Fitting an antibody to a helical patch on a BolA protein

How does a binder grip a surface that is partly oily, partly polar and in places almost bare? This site on a bacterial BolA family transcriptional regulator is mostly helix, flanked by loop and strand. It mixes hydrophobic and aromatic side chains with arginine, histidine and glutamine, while its glycines leave backbone exposed. An antibody must cover the nonpolar parts without stranding polar groups that give up their water.

The target sequence: MSLENKIIQQLQQFSPIHLRVDNESDMHAGPPNRETHFRVEMVAEAFQGLSRVGRHQLIYGLFGDDFQAGLHALSLHLYAPDEWQGHAPQSPQCAGNH

The starting antibody's variable domains: VH: QVQLQQSGPGLVKPSGTLSLTCAVSGAPMEPHYLWSWVRQSPGRGLEWIGGIFVDGVTEYSPSLKSRVTMSVDQPKNQFSLHLTSVTAADTAVYYCARAFFGLGYWGQGTLVTVSS VL: DIQLTQSPSSLSVSVGDRVTITCRASQAINNNLAWYQQKPGKAPKLLLYAASTLQSGVPSRFSGSGSGTDFTLTISSLQPEDFATYYCQHYLNSWFFGGGTKVEIK

Co-folded model of the target and the binder:
């Protein structure tokens, strides 16, 4: 099972209202088909009442072994349902330039 | 390997601003790390001041929140602390640190003395 | 805010002793607790995170236990290099340290 699919599977335990997982490894130096850098955008009830640090720790706690086994970065964009407007302002829709 | 190197003045006048910079070498600043500042005064132990993610999201200690700001300069691979309106109670050794499942990497420490 | 109470504040012990340090949180923090060692003039060193997970490079004589509110750091057989001050710290929603436990030579 790919690390991408493992991340998606693990995050389903929160029954997210929205979940997007992007492999960003190709934006960094190294061999092709890497699974070293991911971005997560997620909306879940579990985030209600947690600070941004608390939300990060809740999610990062799932992947401690993966960080030791080659996961280099996991970028988190985590929202409670009352903060979500149907899409995140910083999602890949900006200007279309890269 | 990853190293954190601090710079900034060790002497600050009362009511002035304490300003410190932490330079990160050996790896770029990745988005999952909380880039933190911690201080320690003689006799009162360790106090987490706050932290910043590279996207600009911050958390500050409630007791210092009104006087503290932090920033990241990703092109320079650095992050900074500013503490305003300092008094003698702010005299301490200041550390930068990288947090991921705890504070795993620490700068060398900078003694900052608040004195006339 | 979640307060951490560390006890004892100091210990007088000998090489080879089993050392136990406790940390109590005022509210449940799951396993979001770290332990640090600090020697005079040095930055703290992370020993354990997630209450019981040993940081890479830390000797196995260090162990942690607990969840919820009551946590323990154990040094199974104290070595000369283990005389230091030990701090607990939680990282659930806040970022407070315990008051420290100084482990001194008897």
């Amino acid at each position: 099972m790919s690390l991408e699919n493992k991340i998606i599977q693990q995050l389903q335990q929160f029954s997210p209202i929205h979940l997007r997982v992007d492999n960003e490894s190709d934006m960094h130096a190294g061999p092709p088909n890497r699974e070293t850098h991911f971005r997560v955008e997620m909306v879940a009830e579990a985030f209600q009442g947690l600070s941004r640090v608390g939300r990060h720790q809740l999610i990062y706690g799932l992947f401690g072994d993966d960080f030791q086994a080659g996961l280099h970065a996991l970028s988190l964009h985590l929202y409670a349902p009352d903060e979500w407007q149907g899409h995140a302002p910083q999602s890949p829709q900006c200007a279309g330039n890269h | 390997q990853v190293q954190l190197q601090q710079s900034g003045p060790g002497l600050v006048k009362p009511s002035g601003t304490l300003s410190l910079t932490c330079a990160v070498s050996g790896a770029p600043m990745e988005p999952h790390y909380l880039w933190s500042w911690v201080r320690q005064s003689p006799g009162r132990g360790l106090e987490w001041i706050g932290g910043i993610f590279v996207d600009g999201v911050t958390e500050y200690s409630p007791s210092l929140k009104s006087r503290v700001t932090m920033s990241v300069d990703q092109p320079k691979n650095q992050f900074s602390l500013h503490l305003t309106s300092v008094t003698a109670a702010d005299t301490a050794v200041y550390y930068c640190a990288r947090a991921f499942f705890g504070l795993g990497y620490w700068g060398q420490g900078t003694l900052v003395t608040v004195s006339s | 805010d979640i307060q951490l109470t560390q006890s004892p504040s100091s210990l007088s012990v000998s090489v080879g002793d089993r050392v136990t340090i406790t940390c109590r949180a005022s509210q449940a923090i799951n396993n979001n607790l770290a332990w640090y060692q600090q020697k005079p003039g040095k930055a703290p060193k992370l020993l354990l995170y997630a209450a019981s997970t040993l940081q890479s490079g830390v000797p196995s004589r260090f162990s942690g236990s607990g969840s919820g509110t009551d946590f323990t750091l154990t040094i199974s057989s104290l070595q000369p290099e283990d005389f230091a001050t030990y701090y607990c710290q939680h990282y659930l929603n806040s970022w407070f340290f315990g008051g420290g436990t100084k482990v001194e030579i008897k």

Numbering runs sequentially along each chain. Each step changes the running best and is compared with it. All structures and outcomes here are a computer's predictions, and none is a laboratory measurement.

1. Would aspartate in place of heavy-chain Pro31, histidine in place of heavy-chain Phe101 and aspartate in place of light-chain Asn93 help or hurt the interaction? Help, the prediction says, and this becomes the running best. In CDR-H1, proline only grazes the target's Tyr60 and Ala73, whereas aspartate rests against both and hydrogen-bonds to the Leu74 backbone. In CDR-H3, His101 trades phenylalanine's broader cover for a snug contact and hydrogen bond at the target's Gly61. In CDR-L3, Asp93 leaves the target's Leu50 but bonds to both the backbone and side chain of Ser51. Satisfying exposed polar groups plausibly helps, though no single change can take the credit.

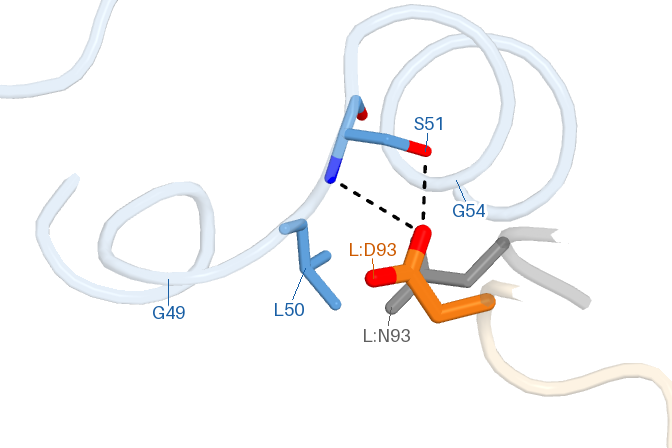
Aspartate in place of light-chain Asn93 near the target's Leu50, Ser51 and Gly54, with the old side chain gray, the new one orange and target residues blue. In every panel, a dashed line is a polar contact in that particular model; only those that persist from model to model count as bonds in the text.

2. If glycine in place of heavy-chain Asp31 and phenylalanine in place of heavy-chain His32 were the only differences, would binding remain the same? No, it is predicted to fall sharply, so both are dropped. The variant has no reliable modelled position on the target. Glycine removes the side chain lying on the target's Tyr60 and Ala73, while phenylalanine replaces a polar ring beside Tyr60 and Phe67. Either could be responsible.

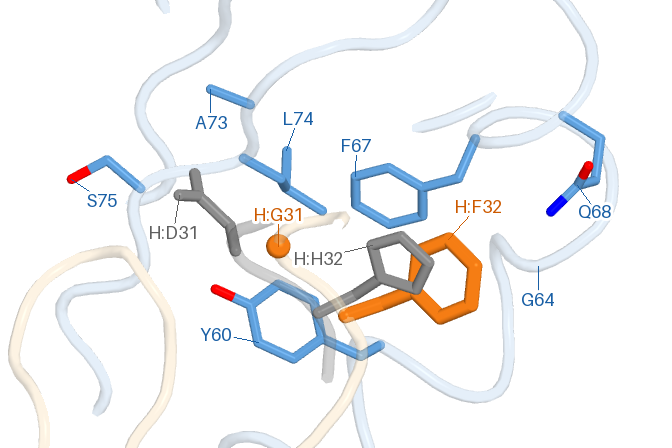
Glycine and phenylalanine in place of heavy-chain Asp31 and His32, near the target's Tyr60, Phe67 and Ala73.

3. Is a variant with tryptophan in place of heavy-chain Phe53 worth making for tighter binding? No, it is expected to bind far worse and is discarded. This CDR-H2 phenylalanine nestles among the target's Val53, His56, Gln57 and Tyr60. Tryptophan yields no trustworthy complex, perhaps because its larger ring cannot fit among them.

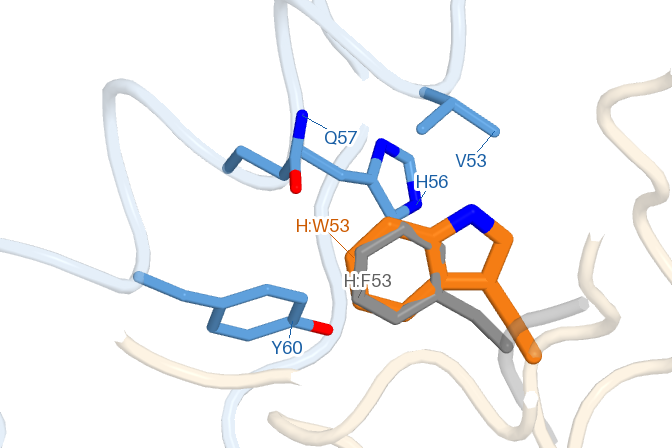
Tryptophan in place of heavy-chain Phe53, overlaid on the earlier pose with the target's Val53, His56, Gln57 and Tyr60.

4. Would serine in place of heavy-chain Tyr33 help or hurt? Hurt, by the calculation, so tyrosine stays. It only brushes the target's Gln68, and serine makes no lasting contact. Yet heavy-chain Asp31 loses the target's Tyr60, and heavy-chain Phe100 moves from the target's Gly61 toward Phe67. The tyrosine ring may brace the surrounding loops.

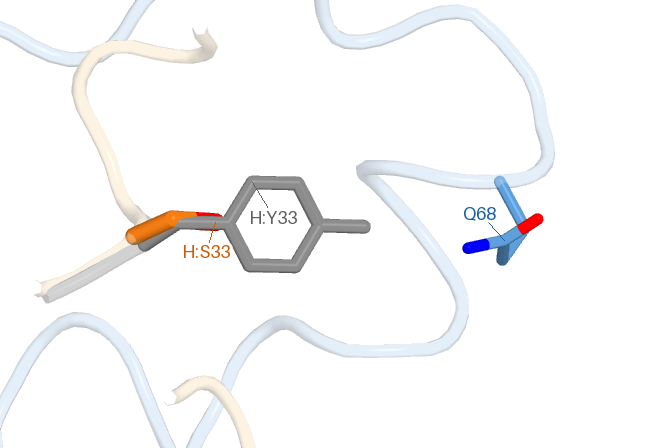
Serine in place of heavy-chain Tyr33, with the target's Gln68.

5. With asparagine in place of light-chain Tyr91, would binding remain the same? Yes, roughly, in the prediction, and the running best stands. The backbone of this CDR-L3 tyrosine hydrogen-bonds to the target's Gln57, which asparagine hardly reaches. Light-chain Asp93 lets go of the target's Ser51, but light-chain Leu92 settles against the target's Gly54 and Leu58. The losses and gains may cancel.

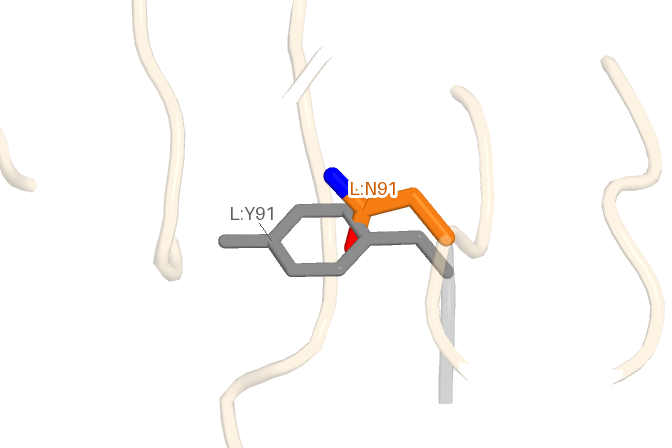
Asparagine in place of light-chain Tyr91, with no target residue close enough to draw.

6. Is it worth making a heavy chain with histidine in place of Phe53, glycine in place of Thr58 and leucine in place of Phe100? No, predicted binding is much weaker, and none is kept. No dependable arrangement emerges. The phenylalanines normally cover the target's helix from Val53 to Gly64, while the threonine merely skims Val53. Replacing both hydrophobic rings is a likely cost, and glycine may loosen CDR-H2, but the effects cannot be separated.

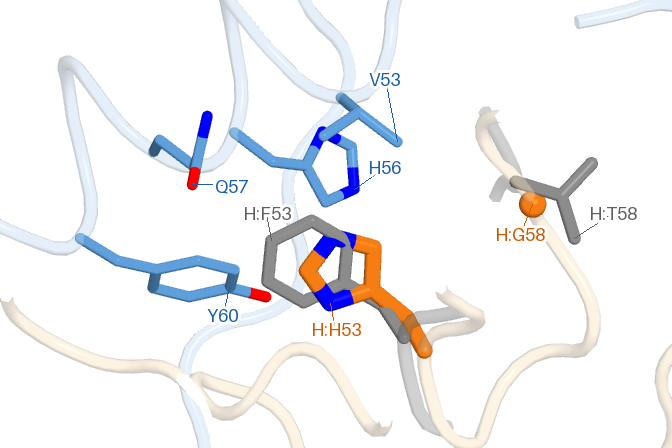
Histidine and glycine in place of heavy-chain Phe53 and Thr58, overlaid on the earlier pose with the target's Val53, His56, Gln57 and Tyr60.

7. Would serine in place of heavy-chain Phe100 strengthen or weaken the interaction? Weaken it, as modelled, so phenylalanine remains. Its ring lies over the target's Tyr60, Gly61 and Gly64, where the glycines let a flat group approach the helix closely. Serine gives up that cover and bonds through its backbone to the target's Gln57, while light-chain Tyr91 loses its own bond there. The exchange apparently cannot repay the lost packing.

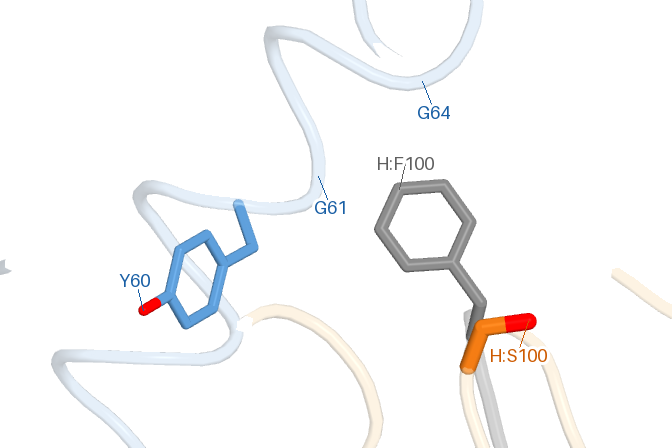
Serine in place of heavy-chain Phe100, with the target's Tyr60, Gly61 and Gly64.

8. If methionine in place of light-chain Tyr91 were the only difference, would binding hold steady? No, computed binding declines, and the change is left behind. Methionine leans on the target's Gln57 without the earlier backbone hydrogen bond, and the antibody shifts. Heavy-chain Asp55 gains a salt bridge to the target's Arg52, but heavy-chain Asp31 loses Tyr60, Ala73 and Leu74 on the target. Since asparagine also lacks the Gln57 bond and is tolerated, the shift is the likelier problem.

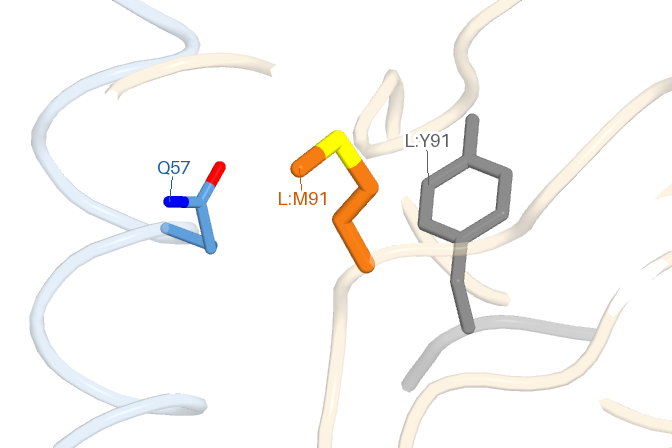
Methionine in place of light-chain Tyr91, with the target's Gln57.

9. Is a variant with tyrosine in place of heavy-chain Phe53 and methionine in place of heavy-chain Glu59 worth synthesizing? No, it is predicted to bind far worse and is set aside. Its placement on the target is uncertain. Tyrosine adds a hydroxyl to a closely surrounded ring, and methionine cannot reproduce glutamate's hydrogen bond to the target's Ser51. Every replacement for heavy-chain Phe53 so far fares badly, although only tryptophan is tested alone.

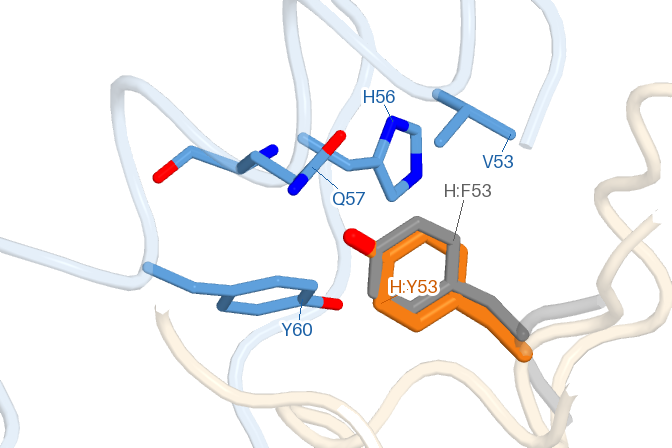
Tyrosine in place of heavy-chain Phe53, with the target's Val53, His56, Gln57 and Tyr60.

10. Would arginine in place of heavy-chain Asp55 help or hurt? Neither, really, according to the prediction, so aspartate is retained. Aspartate hydrogen-bonds to the target's His56, while the longer arginine reaches Ser75 on the target's strand. Tolerating a charge reversal suggests that this CDR-H2 position has room to adapt.

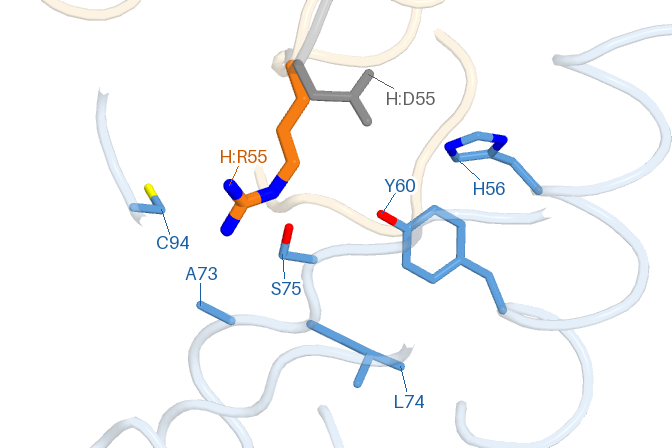
Arginine in place of heavy-chain Asp55, near the target's His56 and Ser75.

11. With glycine in place of heavy-chain Leu34 and alanine in place of heavy-chain Val57, would binding be unchanged? No, it is expected to drop steeply, and neither is adopted. The model finds no convincing fit. Both original side chains press on the target's Val53, and the valine also meets the target's Arg52 and His56. Trimming them together probably hollows out a hydrophobic contact.

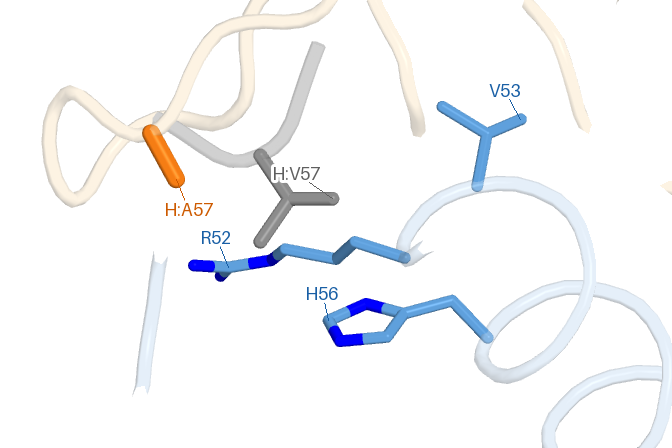
Alanine in place of heavy-chain Val57, with the target's Arg52, Val53 and His56.

12. Is glycine in place of heavy-chain Ala99 worth trying for tighter binding? Yes, the prediction favors it, and it joins the running best. Neither residue touches the target consistently, and heavy-chain Glu59 even loses its hydrogen bond to the target's Ser51. The contacts do not explain the gain, though glycine might let CDR-H3 settle more comfortably.

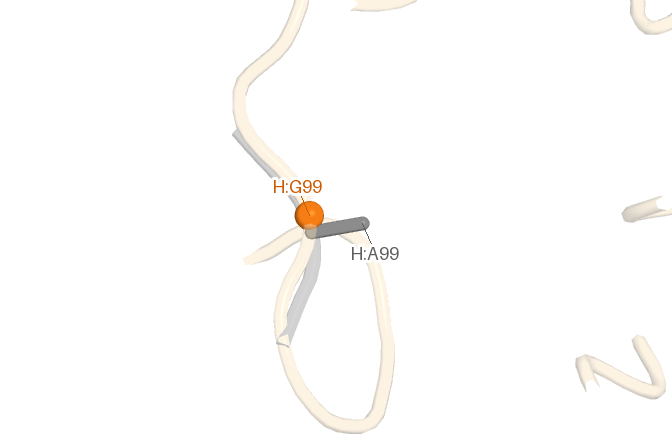
Glycine in place of heavy-chain Ala99, with no target residue near enough to show.

13. Would tyrosine in place of heavy-chain Val57 help or hurt? Hurt, and badly in the prediction, so valine stays. Valine fits against the target's Arg52, Val53 and His56, whereas tyrosine keeps only Arg52. The antibody moves, again gaining the salt bridge from heavy-chain Asp55 to the target's Arg52 while heavy-chain Asp31 loses its hold. The ring seems too bulky for the original seating.

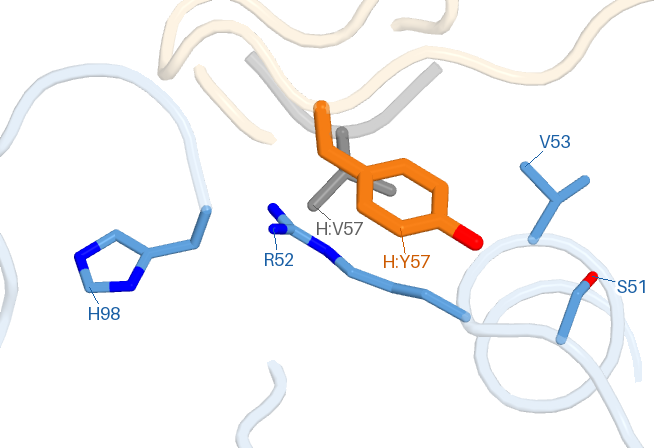
Tyrosine in place of heavy-chain Val57, with the old binder overlaid on the new pose near the target's Ser51, Arg52 and Val53.

14. If leucine in place of heavy-chain Asp31 were the only difference, would binding remain the same? No, predicted binding rises, and leucine is carried forward. It gives up aspartate's contact with the target's Tyr60 and bond to the Leu74 backbone, and lies along Ala73 and Ser75. Heavy-chain Phe100 also reaches the target's Phe67. A nonpolar side chain may suit this strand because it costs less to strip of water than a carboxylate.

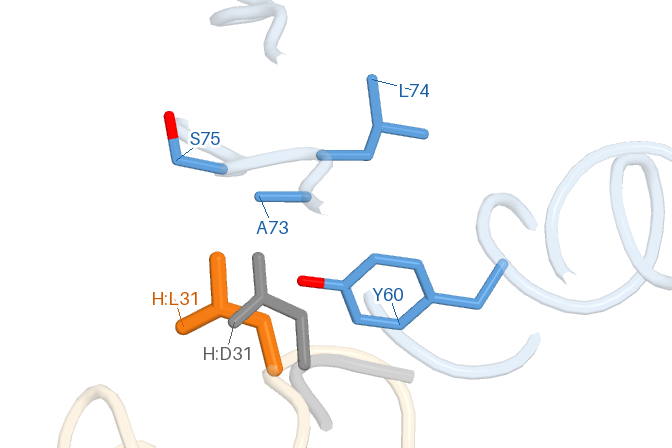
Leucine in place of heavy-chain Asp31, with the target's Tyr60, Ala73, Leu74 and Ser75.

15. Is a variant with leucine in place of light-chain Ser94 and threonine in place of light-chain Trp95 worth making? Yes, it is expected to bind better and becomes the running best. Tryptophan's contact with the target's Gln57 disappears, and neither new residue steadily touches the target. Light-chain Asp93, however, now rests on the target's Gly54. The pair may reshape CDR-L3, but which change matters is unresolved.

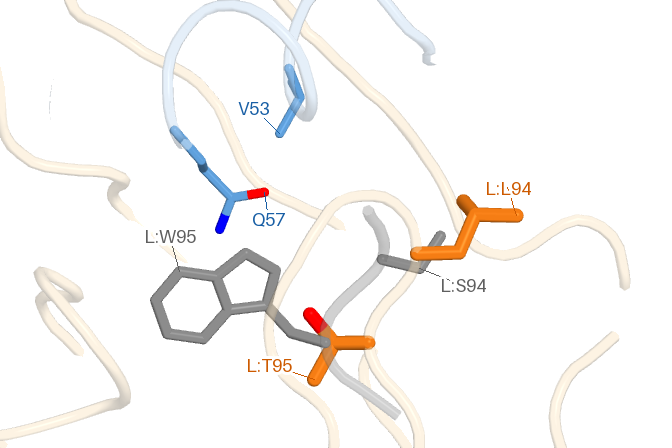
Leucine and threonine in place of light-chain Ser94 and Trp95, with the target's Val53 and Gln57.

16. Would phenylalanine in place of heavy-chain His32, on its own, help or hurt? Hurt, the model suggests, so histidine is kept. Both rings sit against the target's Tyr60 and Phe67. Despite new contacts elsewhere, heavy-chain Phe100 loses the target's Phe67 and heavy-chain Asp55 loses its bond to the target's His56. Histidine's smaller, polar ring may position these neighbors better.

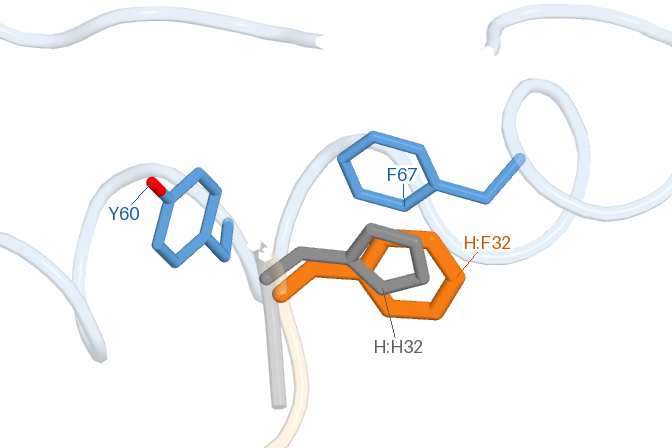
Phenylalanine in place of heavy-chain His32, with the target's Tyr60 and Phe67.

17. With glycine in place of heavy-chain His32, would binding stay level? No, the predicted loss is large, and the change is rejected. Glycine scarcely reaches the target's Tyr60 and Phe67, which histidine covers. Heavy-chain Phe100 and Asp55 suffer the same losses as with phenylalanine. A ring appears important here, with histidine the better fit of the two.

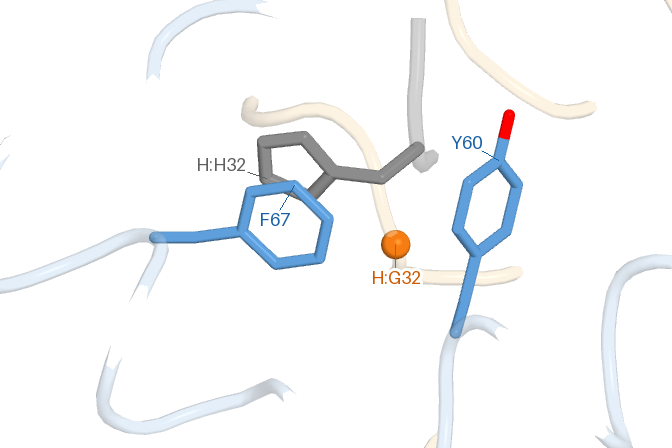
Glycine in place of heavy-chain His32, with the target's Tyr60 and Phe67.

The best design overall comes from step 15. It carries heavy-chain Leu31, Gly99 and His101 with light-chain Asp93, Leu94 and Thr95. Its interface is modelled with confidence, and it is predicted to bind far better than the start.

The final sequences: VH: QVQLQQSGPGLVKPSGTLSLTCAVSGAPMELHYLWSWVRQSPGRGLEWIGGIFVDGVTEYSPSLKSRVTMSVDQPKNQFSLHLTSVTAADTAVYYCARGFHGLGYWGQGTLVTVSS VL: DIQLTQSPSSLSVSVGDRVTITCRASQAINNNLAWYQQKPGKAPKLLLYAASTLQSGVPSRFSGSGSGTDFTLTISSLQPEDFATYYCQHYLDLTFFGGGTKVEIK

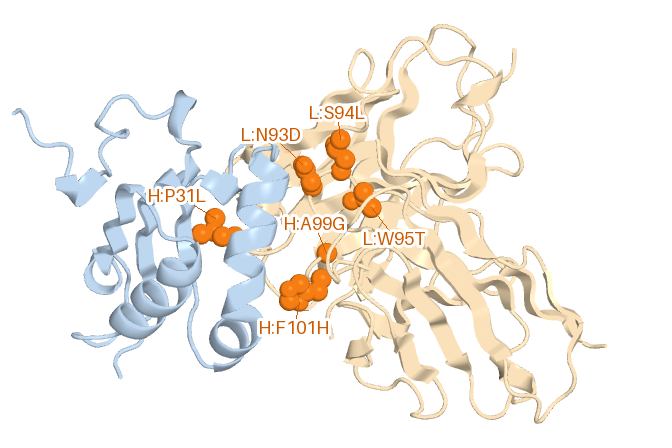
The final complex, with the target pale blue, the antibody pale orange and side chains that differ from the start as orange spheres.

What does this target want? The predictions favor well-fitted rings along its helix: heavy-chain Phe53 against Val53, His56 and Tyr60, heavy-chain His32 against Tyr60 and Phe67, and heavy-chain Phe100 across Tyr60, Gly61, Gly64 and Phe67. They favor aliphatic side chains alongside, with heavy-chain Leu34 and Val57 on the target's Val53 and heavy-chain Leu31 on its Ala73. Polar partners complete the modelled interface, with heavy-chain His101 at the target's Gly61 backbone and light-chain Asp93 at its Ser51, though neither is tested alone.

The predictions also favor keeping heavy-chain Tyr33 and taking heavy-chain Gly99, despite their scant contact, and they accept either charge at heavy-chain 55. They argue against enlarging heavy-chain Phe53 or Val57, stripping the rings from heavy-chain 32 or 100, and shifting toward the target's Arg52 at the expense of its strand.